# Nanobody design against a Medicago truncatula BAH domain-containing protein

The site on this BAH domain-containing protein from Medicago truncatula posed a mixed chemical problem. Its aromatic rings, prolines and aliphatic side chains lay among charged groups and exposed backbone, so a binder had to cover greasy surface while leaving polar groups with partners.

Target sequence: MATQPSAPAAVRCNVKLEHIDEVYDAWYLVPVETLSEISRYFNDYFMRYHEPTRRVKKICYITPYYPLDTVHNNWKLSYDIKYLETDRDVQDMFQWRTNTGDPLYLHVATELIDW

Starting nanobody: QVQLQESGGGLVQAGGSLTLSCAVSGLTLSDYIMGWFRQAPGKEREFVAAIGWGGRRTYYTDSVKGRFTISRDNAKNTVFLQMNSLKPEDTAVYYCAALRLSFGATLNSLEDYNYWGQGTQVTVSS

Structure prediction before any mutation:
Amino acid sequence: MATQPSAPAAVRCNVKLEHIDEVYDAWYLVPVETLSEISRYFNDYFMRYHEPTRRVKKICYITPYYPLDTVHNNWKLSYDIKYLETDRDVQDMFQWRTNTGDPLYLHVATELIDW
Amino acid sequence: QVQLQESGGGLVQAGGSLTLSCAVSGLTLSDYIMGWFRQAPGKEREFVAAIGWGGRRTYYTDSVKGRFTISRDNAKNTVFLQMNSLKPEDTAVYYCAALRLSFGATLNSLEDYNYWGQGTQVTVSS
């Protein structure tokens, strides 16, 4: 009989690592609560596969919306860009994914640490 | 290789119902907005309905609102169009289409959709 909580399920994200990727790639992320934690996903990847002096600078995610043009009765697919600046922003992003079921698109800006 | 395959078309009397299905292979359906378009004889292909990635948001051309329902099952890579209260004006070849996320894309413009099915004929008799 299970006596401990189940591990949170990973969510599929479409991630673009700016300065590295030209297109989105699939990432599977277990939801987290803090900027430090979500940045760690990407910084661990940089340590392993690219450049150990590369770090996350800024992360944003894209939320789609469909403004209705009542004159032409059409729906132009558009996006708001939301930056992860606080731990609450990270929590809100994963909550939005849960509430909507829409695909999560992440843009990860990076920087090199100077010597 | 991406394939979209419509089925469920046929001949039906006015006032009747049909359910169209679109089986999709070669893509992850949850990454796409899915749409239905139709083309009546001698006319341009026109927008009928679209459905957002999670299936919660739907969009309909005015002439089908209240009569048609679009839905999707991402686990089965399938999209549906339930057509009720059919009219002779609904007679057309119906096409399933997939739209990859793209800034500025319009849900009801043919040219923005990346992949198309072969079509299934719906004929509504008086």

Nothing was measured here: all structures and outcomes came from computational prediction. Each step made one or more swaps in the parent sequence, meaning the best design up to that point. Numbering runs sequentially along each chain, not by an antibody scheme, and residues belong to the binder unless marked as the target's.

## Step 1: Ile33Leu

With Ile33Leu in CDR1, affinity was predicted to fall. Ile33 had rested against target Tyr66, whereas the variant could not be placed reliably. Moving the side chain's branch point may have spoiled the fit in these surroundings.

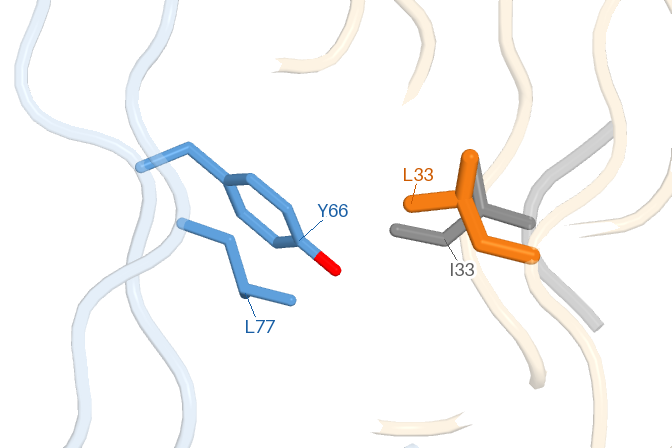
Ile33Leu beside target Tyr66 and Leu77, with the old side chain gray, the new one orange and target residues blue. These views use one predicted model apiece and draw its polar contacts as dashes; some don't hold up in repeat predictions, and the text doesn't count them.

## Step 2: Gly104Phe

For Gly104Phe in CDR3, predicted binding moved downward. Gly104 had grazed target Lys76 and Leu77, and the variant had no dependable pose. The loop possibly lacked room for a ring or needed glycine's flexibility.

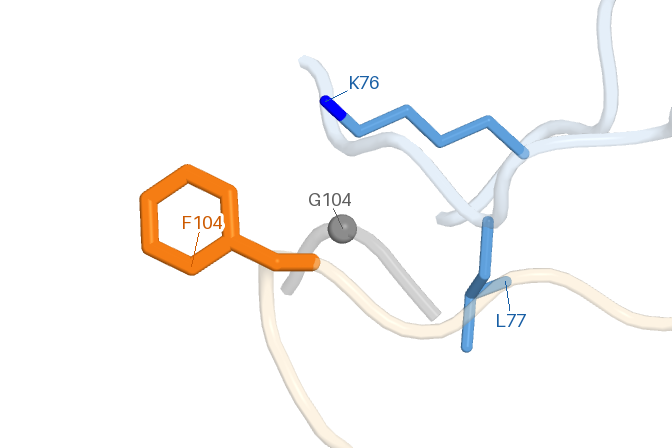
Gly104Phe beside target Lys76 and Leu77.

## Step 3: Gly54His and Leu107Tyr

After Gly54His and Leu107Tyr, the binder was expected to bind far more loosely. Gly54 in CDR2 had skimmed target Thr100, Gly101 and Asp102. Leu107 in CDR3 had packed against target Tyr66 and Trp75, pairing its backbone with the latter's. No trustworthy pose emerged, and either larger side chain could have caused crowding.

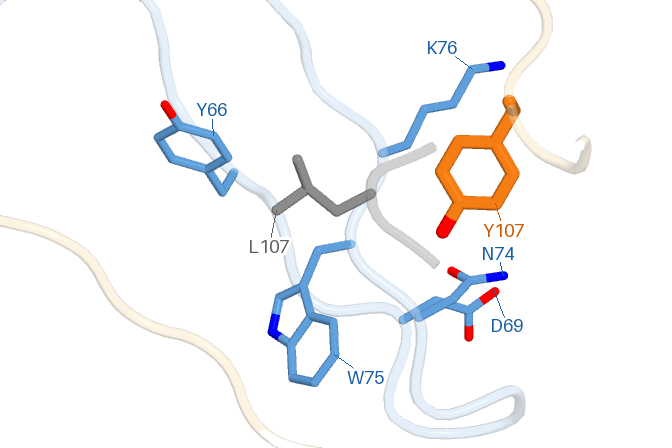
Leu107Tyr, overlaid on the earlier design's pose, with target Tyr66, Asp69, Asn74, Trp75 and Lys76.

## Step 4: Phe103Ala

The prediction for Phe103Ala in CDR3 was a gain in binding, and the swap was carried forward. The ring had lain against target Ile62 and Tyr79, while alanine only brushed target Leu77. Nearby, Leu101 gained contact with target Pro64, suggesting that shedding bulk let the loop settle better.

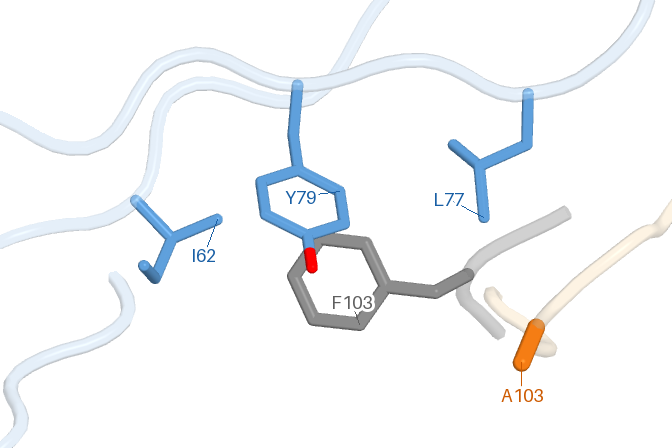
Phe103Ala with target Ile62, Leu77 and Tyr79.

## Step 5: Asp31Ile and Asn108Ser

Asp31Ile with Asn108Ser was computed to be unfavorable for binding. In CDR1, isoleucine could not replace aspartate's salt bridge to target Arg12. In CDR3, serine kept a hydrogen bond to the backbone of target Asn73, but lost the one to target Trp75 and the packing against target Asn74 and Trp75. Either loss may have outweighed a new bond from Tyr59 to the backbone of target Tyr66.

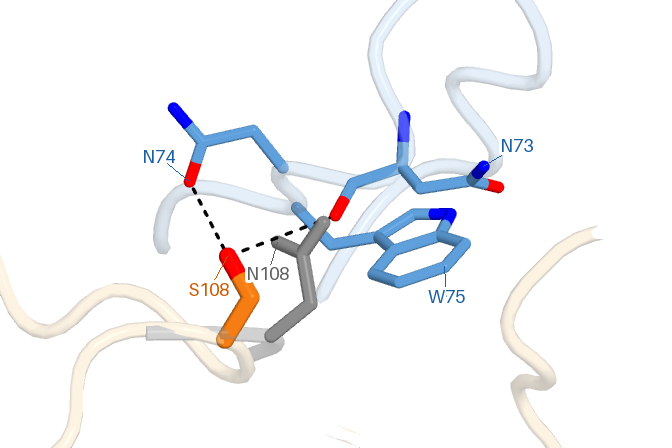
Asn108Ser with target Asn73, Asn74 and Trp75.

## Step 6: Gly54Ser, Gly104Glu and Ala105Phe

Swapped into the parent sequence, Gly54Ser, Gly104Glu and Ala105Phe impaired modelled binding. Both glycines had touched the target lightly, and Ala105 had shared a backbone hydrogen bond with target Leu77. Such close approaches may leave little room for larger side chains, but the variant's placement was too uncertain to show a cause.

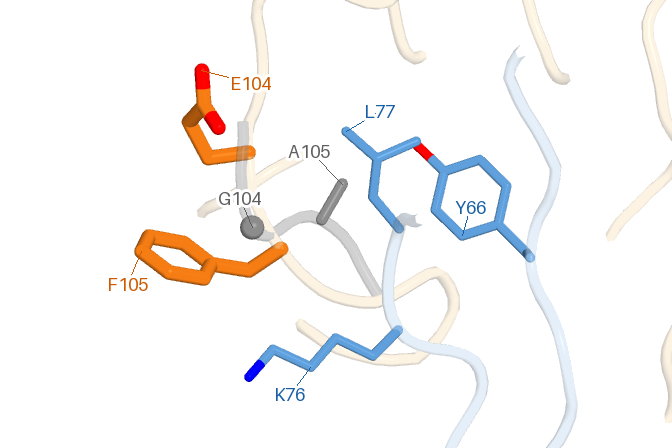
Ala105Phe and Gly104Glu with target Tyr66, Lys76 and Leu77.

## Step 7: Tyr59Phe

With Tyr59Phe in CDR2, affinity was predicted to drop. The ring still met target Tyr66 and Trp75, while Arg57 gained contact with target Tyr66 and Leu101 left target Pro64. Only a hydroxyl had been removed, which suggested that it mattered, although these contacts did not show why.

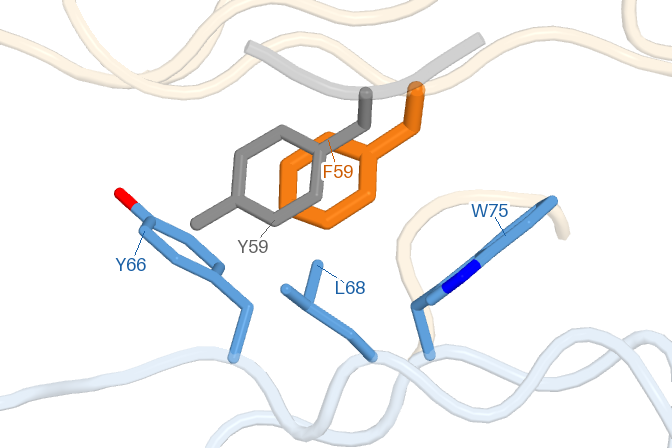
Tyr59Phe with target Tyr66, Leu68 and Trp75.

## Step 8: Gly52Ser, Trp53Phe and Leu107Met

For Gly52Ser, Trp53Phe and Leu107Met, predicted binding moved upward, and all three entered the parent sequence. In CDR2, Ser52 reached target Tyr66, where glycine had made no lasting contact. The smaller Phe53 retained tryptophan's packing against target Pro64, Tyr66, Asp102 and Pro103. Flexible Met107 traded target Tyr66 for Pro67 while preserving the packing and backbone bond to target Trp75.

Elsewhere, Asp31 gained a hydrogen bond to target Asn14, and Arg57 lost a salt bridge to target Asp102. Arg57 moved onto target Tyr66 as Ile33 and Tyr59 left it. Repacking around that ring may have helped, though no single swap could be credited.

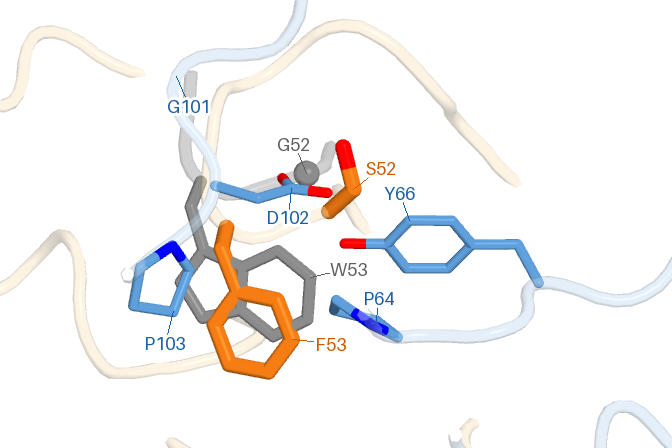
Trp53Phe and Gly52Ser with target Pro64, Tyr66, Gly101, Asp102 and Pro103.

## Step 9: Ala103Phe and Met107Leu

After Ala103Phe and Met107Leu, the binder was expected to hold far more weakly. Both restored residues resumed their old contacts: Phe103 with target Ile62 and Tyr79, and Leu107 with target Tyr66 in place of Pro67. Ser52 and Phe53 came off target Tyr66, and Asp31 lost its bond to target Asn14. The pair appeared to undo much of the preceding rearrangement.

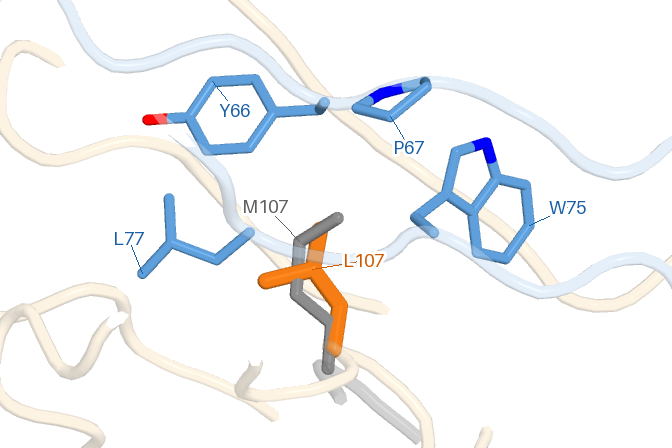
Met107Leu with target Tyr66, Pro67, Trp75 and Leu77.

## Step 10: Asp31Phe, Gly54Ser and Tyr59His

The prediction for Asp31Phe, Gly54Ser and Tyr59His was a large loss of binding. Asp31 had bonded to target Arg12 and Asn14, the Gly54 backbone to target Asp102, and Tyr59 to the backbone of target Pro67. The variant found no convincing pose, perhaps because several polar anchors were disturbed together.

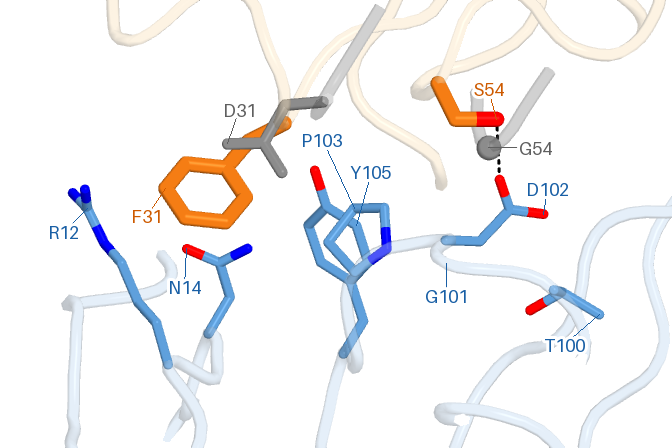
Asp31Phe and Gly54Ser with target residues including Arg12, Asn14 and Asp102.

## Step 11: Tyr32Phe and Ile33Leu

Tyr32Phe with Ile33Leu was computed to be favorable for binding, and both were kept. Neither ring at position 32 engaged the target consistently. Ile33 had packed against target Leu77, whereas leucine only grazed target Tyr66 and Leu77. The benefit may have been indirect, as Phe53 gained target Leu77 and Leu101 regained target Pro64.

Ile33Leu alone had fared worse in step 1, so its effect plausibly depended on Phe32 or the intervening swaps, or was outweighed by that of Phe32.

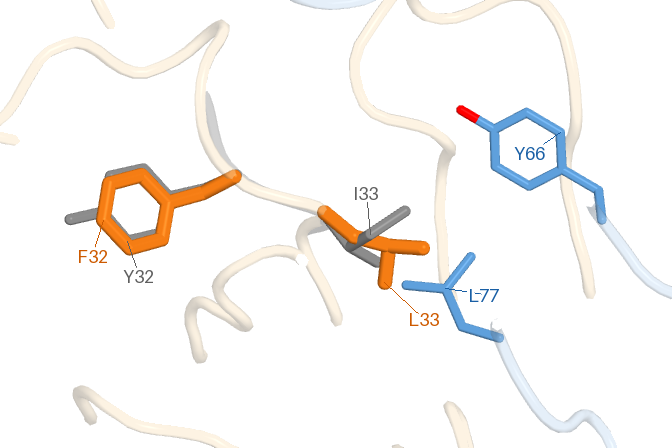
Ile33Leu and Tyr32Phe with target Tyr66 and Leu77.

## Step 12: Arg56Gly, Arg57Tyr and Leu101Met

Introduced into the parent sequence, Arg56Gly, Arg57Tyr and Leu101Met severely impaired modelled binding. Position 56 lost its hydrogen bond to the backbone of target Asn99, and position 57 left target Tyr66. Met101 gained target Ile62 and Tyr79 but gave up target Leu77. Tyr59 also detached from target Pro67 and Asp69, hinting at a wider shift of CDR2.

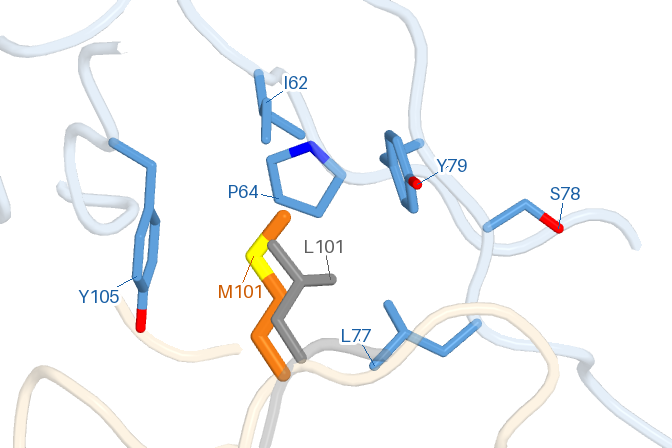
Leu101Met with target Ile62, Pro64, Leu77, Ser78, Tyr79 and Tyr105.

## Step 13: Ser30Val, Ser102Tyr and Gly104Trp

With Ser30Val, Ser102Tyr and Gly104Trp, affinity was predicted to fall sharply. Position 30 stayed peripheral, Tyr102 packed against target Ile62, Tyr79 and Tyr105, and Trp104 met target Ser78 and Tyr79. However, target Leu77 lost both its backbone bond to position 104 and its contact with Leu101. The added rings may have cost CDR3 its close fit.

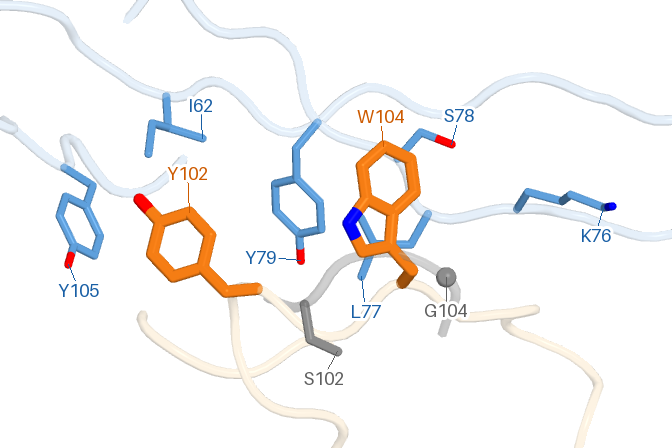
Ser102Tyr and Gly104Trp with target Ile62, Lys76, Leu77, Ser78, Tyr79 and Tyr105.

## Step 14: Tyr59Ile

For Tyr59Ile, predicted binding moved steeply downward. Tyrosine had hydrogen-bonded to the backbone of target Pro67 and lain against target Pro67, Asp69 and Trp75. Isoleucine kept only the last, presumably lacking both the reach and the hydroxyl. Asn108 also lost its bond to the backbone of target Trp75.

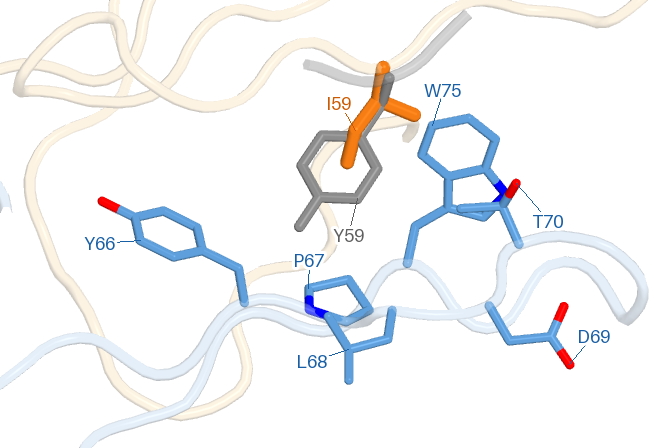
Tyr59Ile with target Tyr66, Pro67, Leu68, Asp69, Thr70 and Trp75.

## Step 15: Tyr59Ala and Ser102Asn

After Tyr59Ala and Ser102Asn, much looser binding was expected. Ala59 retained only target Trp75, and Met107 slipped off target Pro67. Position 102 still just brushed target Leu77 and Tyr79. Step 14 made the missing tyrosine the likelier cause, though these swaps were not tried separately.

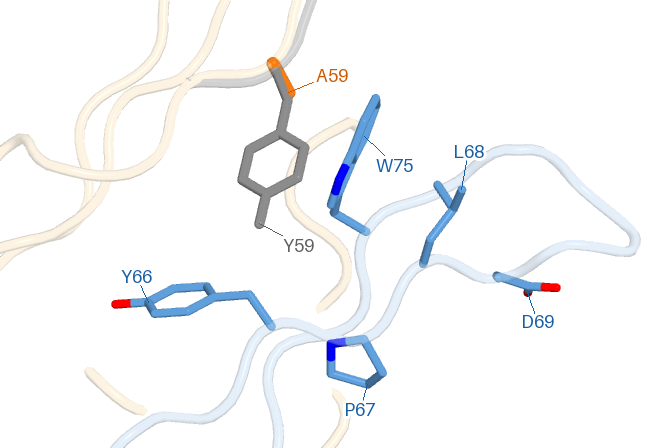
Tyr59Ala with target Tyr66, Pro67, Leu68, Asp69 and Trp75.

## Step 16: Arg56Ala

The prediction for Arg56Ala was essentially no change in binding, and the parent sequence stayed. Arginine had packed against target Asn99 and Thr100 and bonded to the former's backbone, while alanine merely skimmed target Thr100. Those contacts apparently added little, perhaps because immobilizing a long, well-hydrated side chain offsets their benefit.

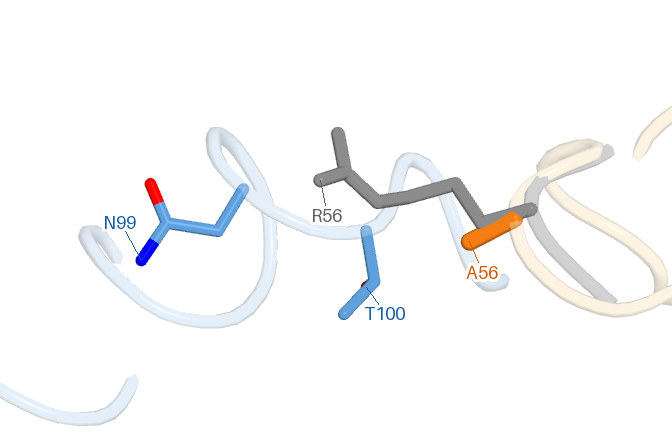
Arg56Ala with target Asn99 and Thr100.

## Step 17: Leu33Phe, Arg57Ser and Ser102Lys

Together, Leu33Phe, Arg57Ser and Ser102Lys were computed to be unfavorable for binding. Phe33 pressed against target Tyr66 and Leu77, Ser57 kept little of arginine's contact with target Tyr66, and Lys102 remained marginal. Phe53 and Leu101 both lost target Leu77, so the new ring may have displaced useful neighbors.

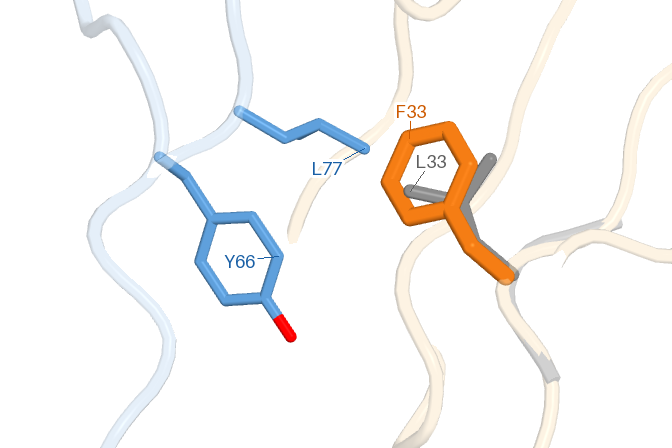
Leu33Phe with target Tyr66 and Leu77.

## The resulting design and the target's preferences

The best design came from step 11 and carried Tyr32Phe, Ile33Leu, Gly52Ser, Trp53Phe, Phe103Ala and Leu107Met. It was predicted to bind far better than the starting nanobody, with moderate confidence in the modelled interface.

Final sequence: QVQLQESGGGLVQAGGSLTLSCAVSGLTLSDFLMGWFRQAPGKEREFVAAISFGGRRTYYTDSVKGRFTISRDNAKNTVFLQMNSLKPEDTAVYYCAALRLSAGATMNSLEDYNYWGQGTQVTVSS

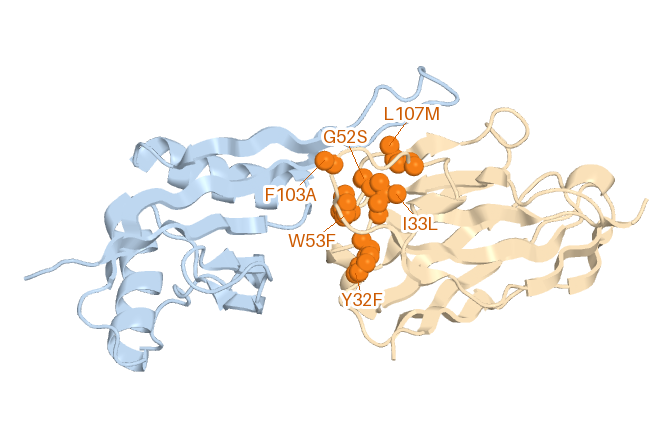
The whole final complex, with the target pale blue, the binder pale orange and side chains differing from the start as orange spheres.

The predictions favored a fitted hydrophobic center: Phe53 and Leu101 over target Pro64 and Leu77, small Ser52 against target Tyr66, and Met107 and framework Phe47 against target Trp75. The clearest preferences were alanine over phenylalanine at position 103, and tyrosine at position 59, offering a ring to target Trp75 and a hydroxyl to the backbone of target Pro67. The favored design also kept acidic Asp31 beside target Arg12, and hydrogen bonds from Gly104, Ala105, Met107 and Asn108 to the backbone at target Trp75 and Leu77.

Arg56 appeared dispensable. The predictions argued against replacing Tyr59 or putting bulk at positions 103 and 104. Enlarging Gly54 and making Asp31 hydrophobic also fared poorly, though only in combined swaps. Overall, they favored a close backbone fit with intact polar anchors over extra aromatic bulk.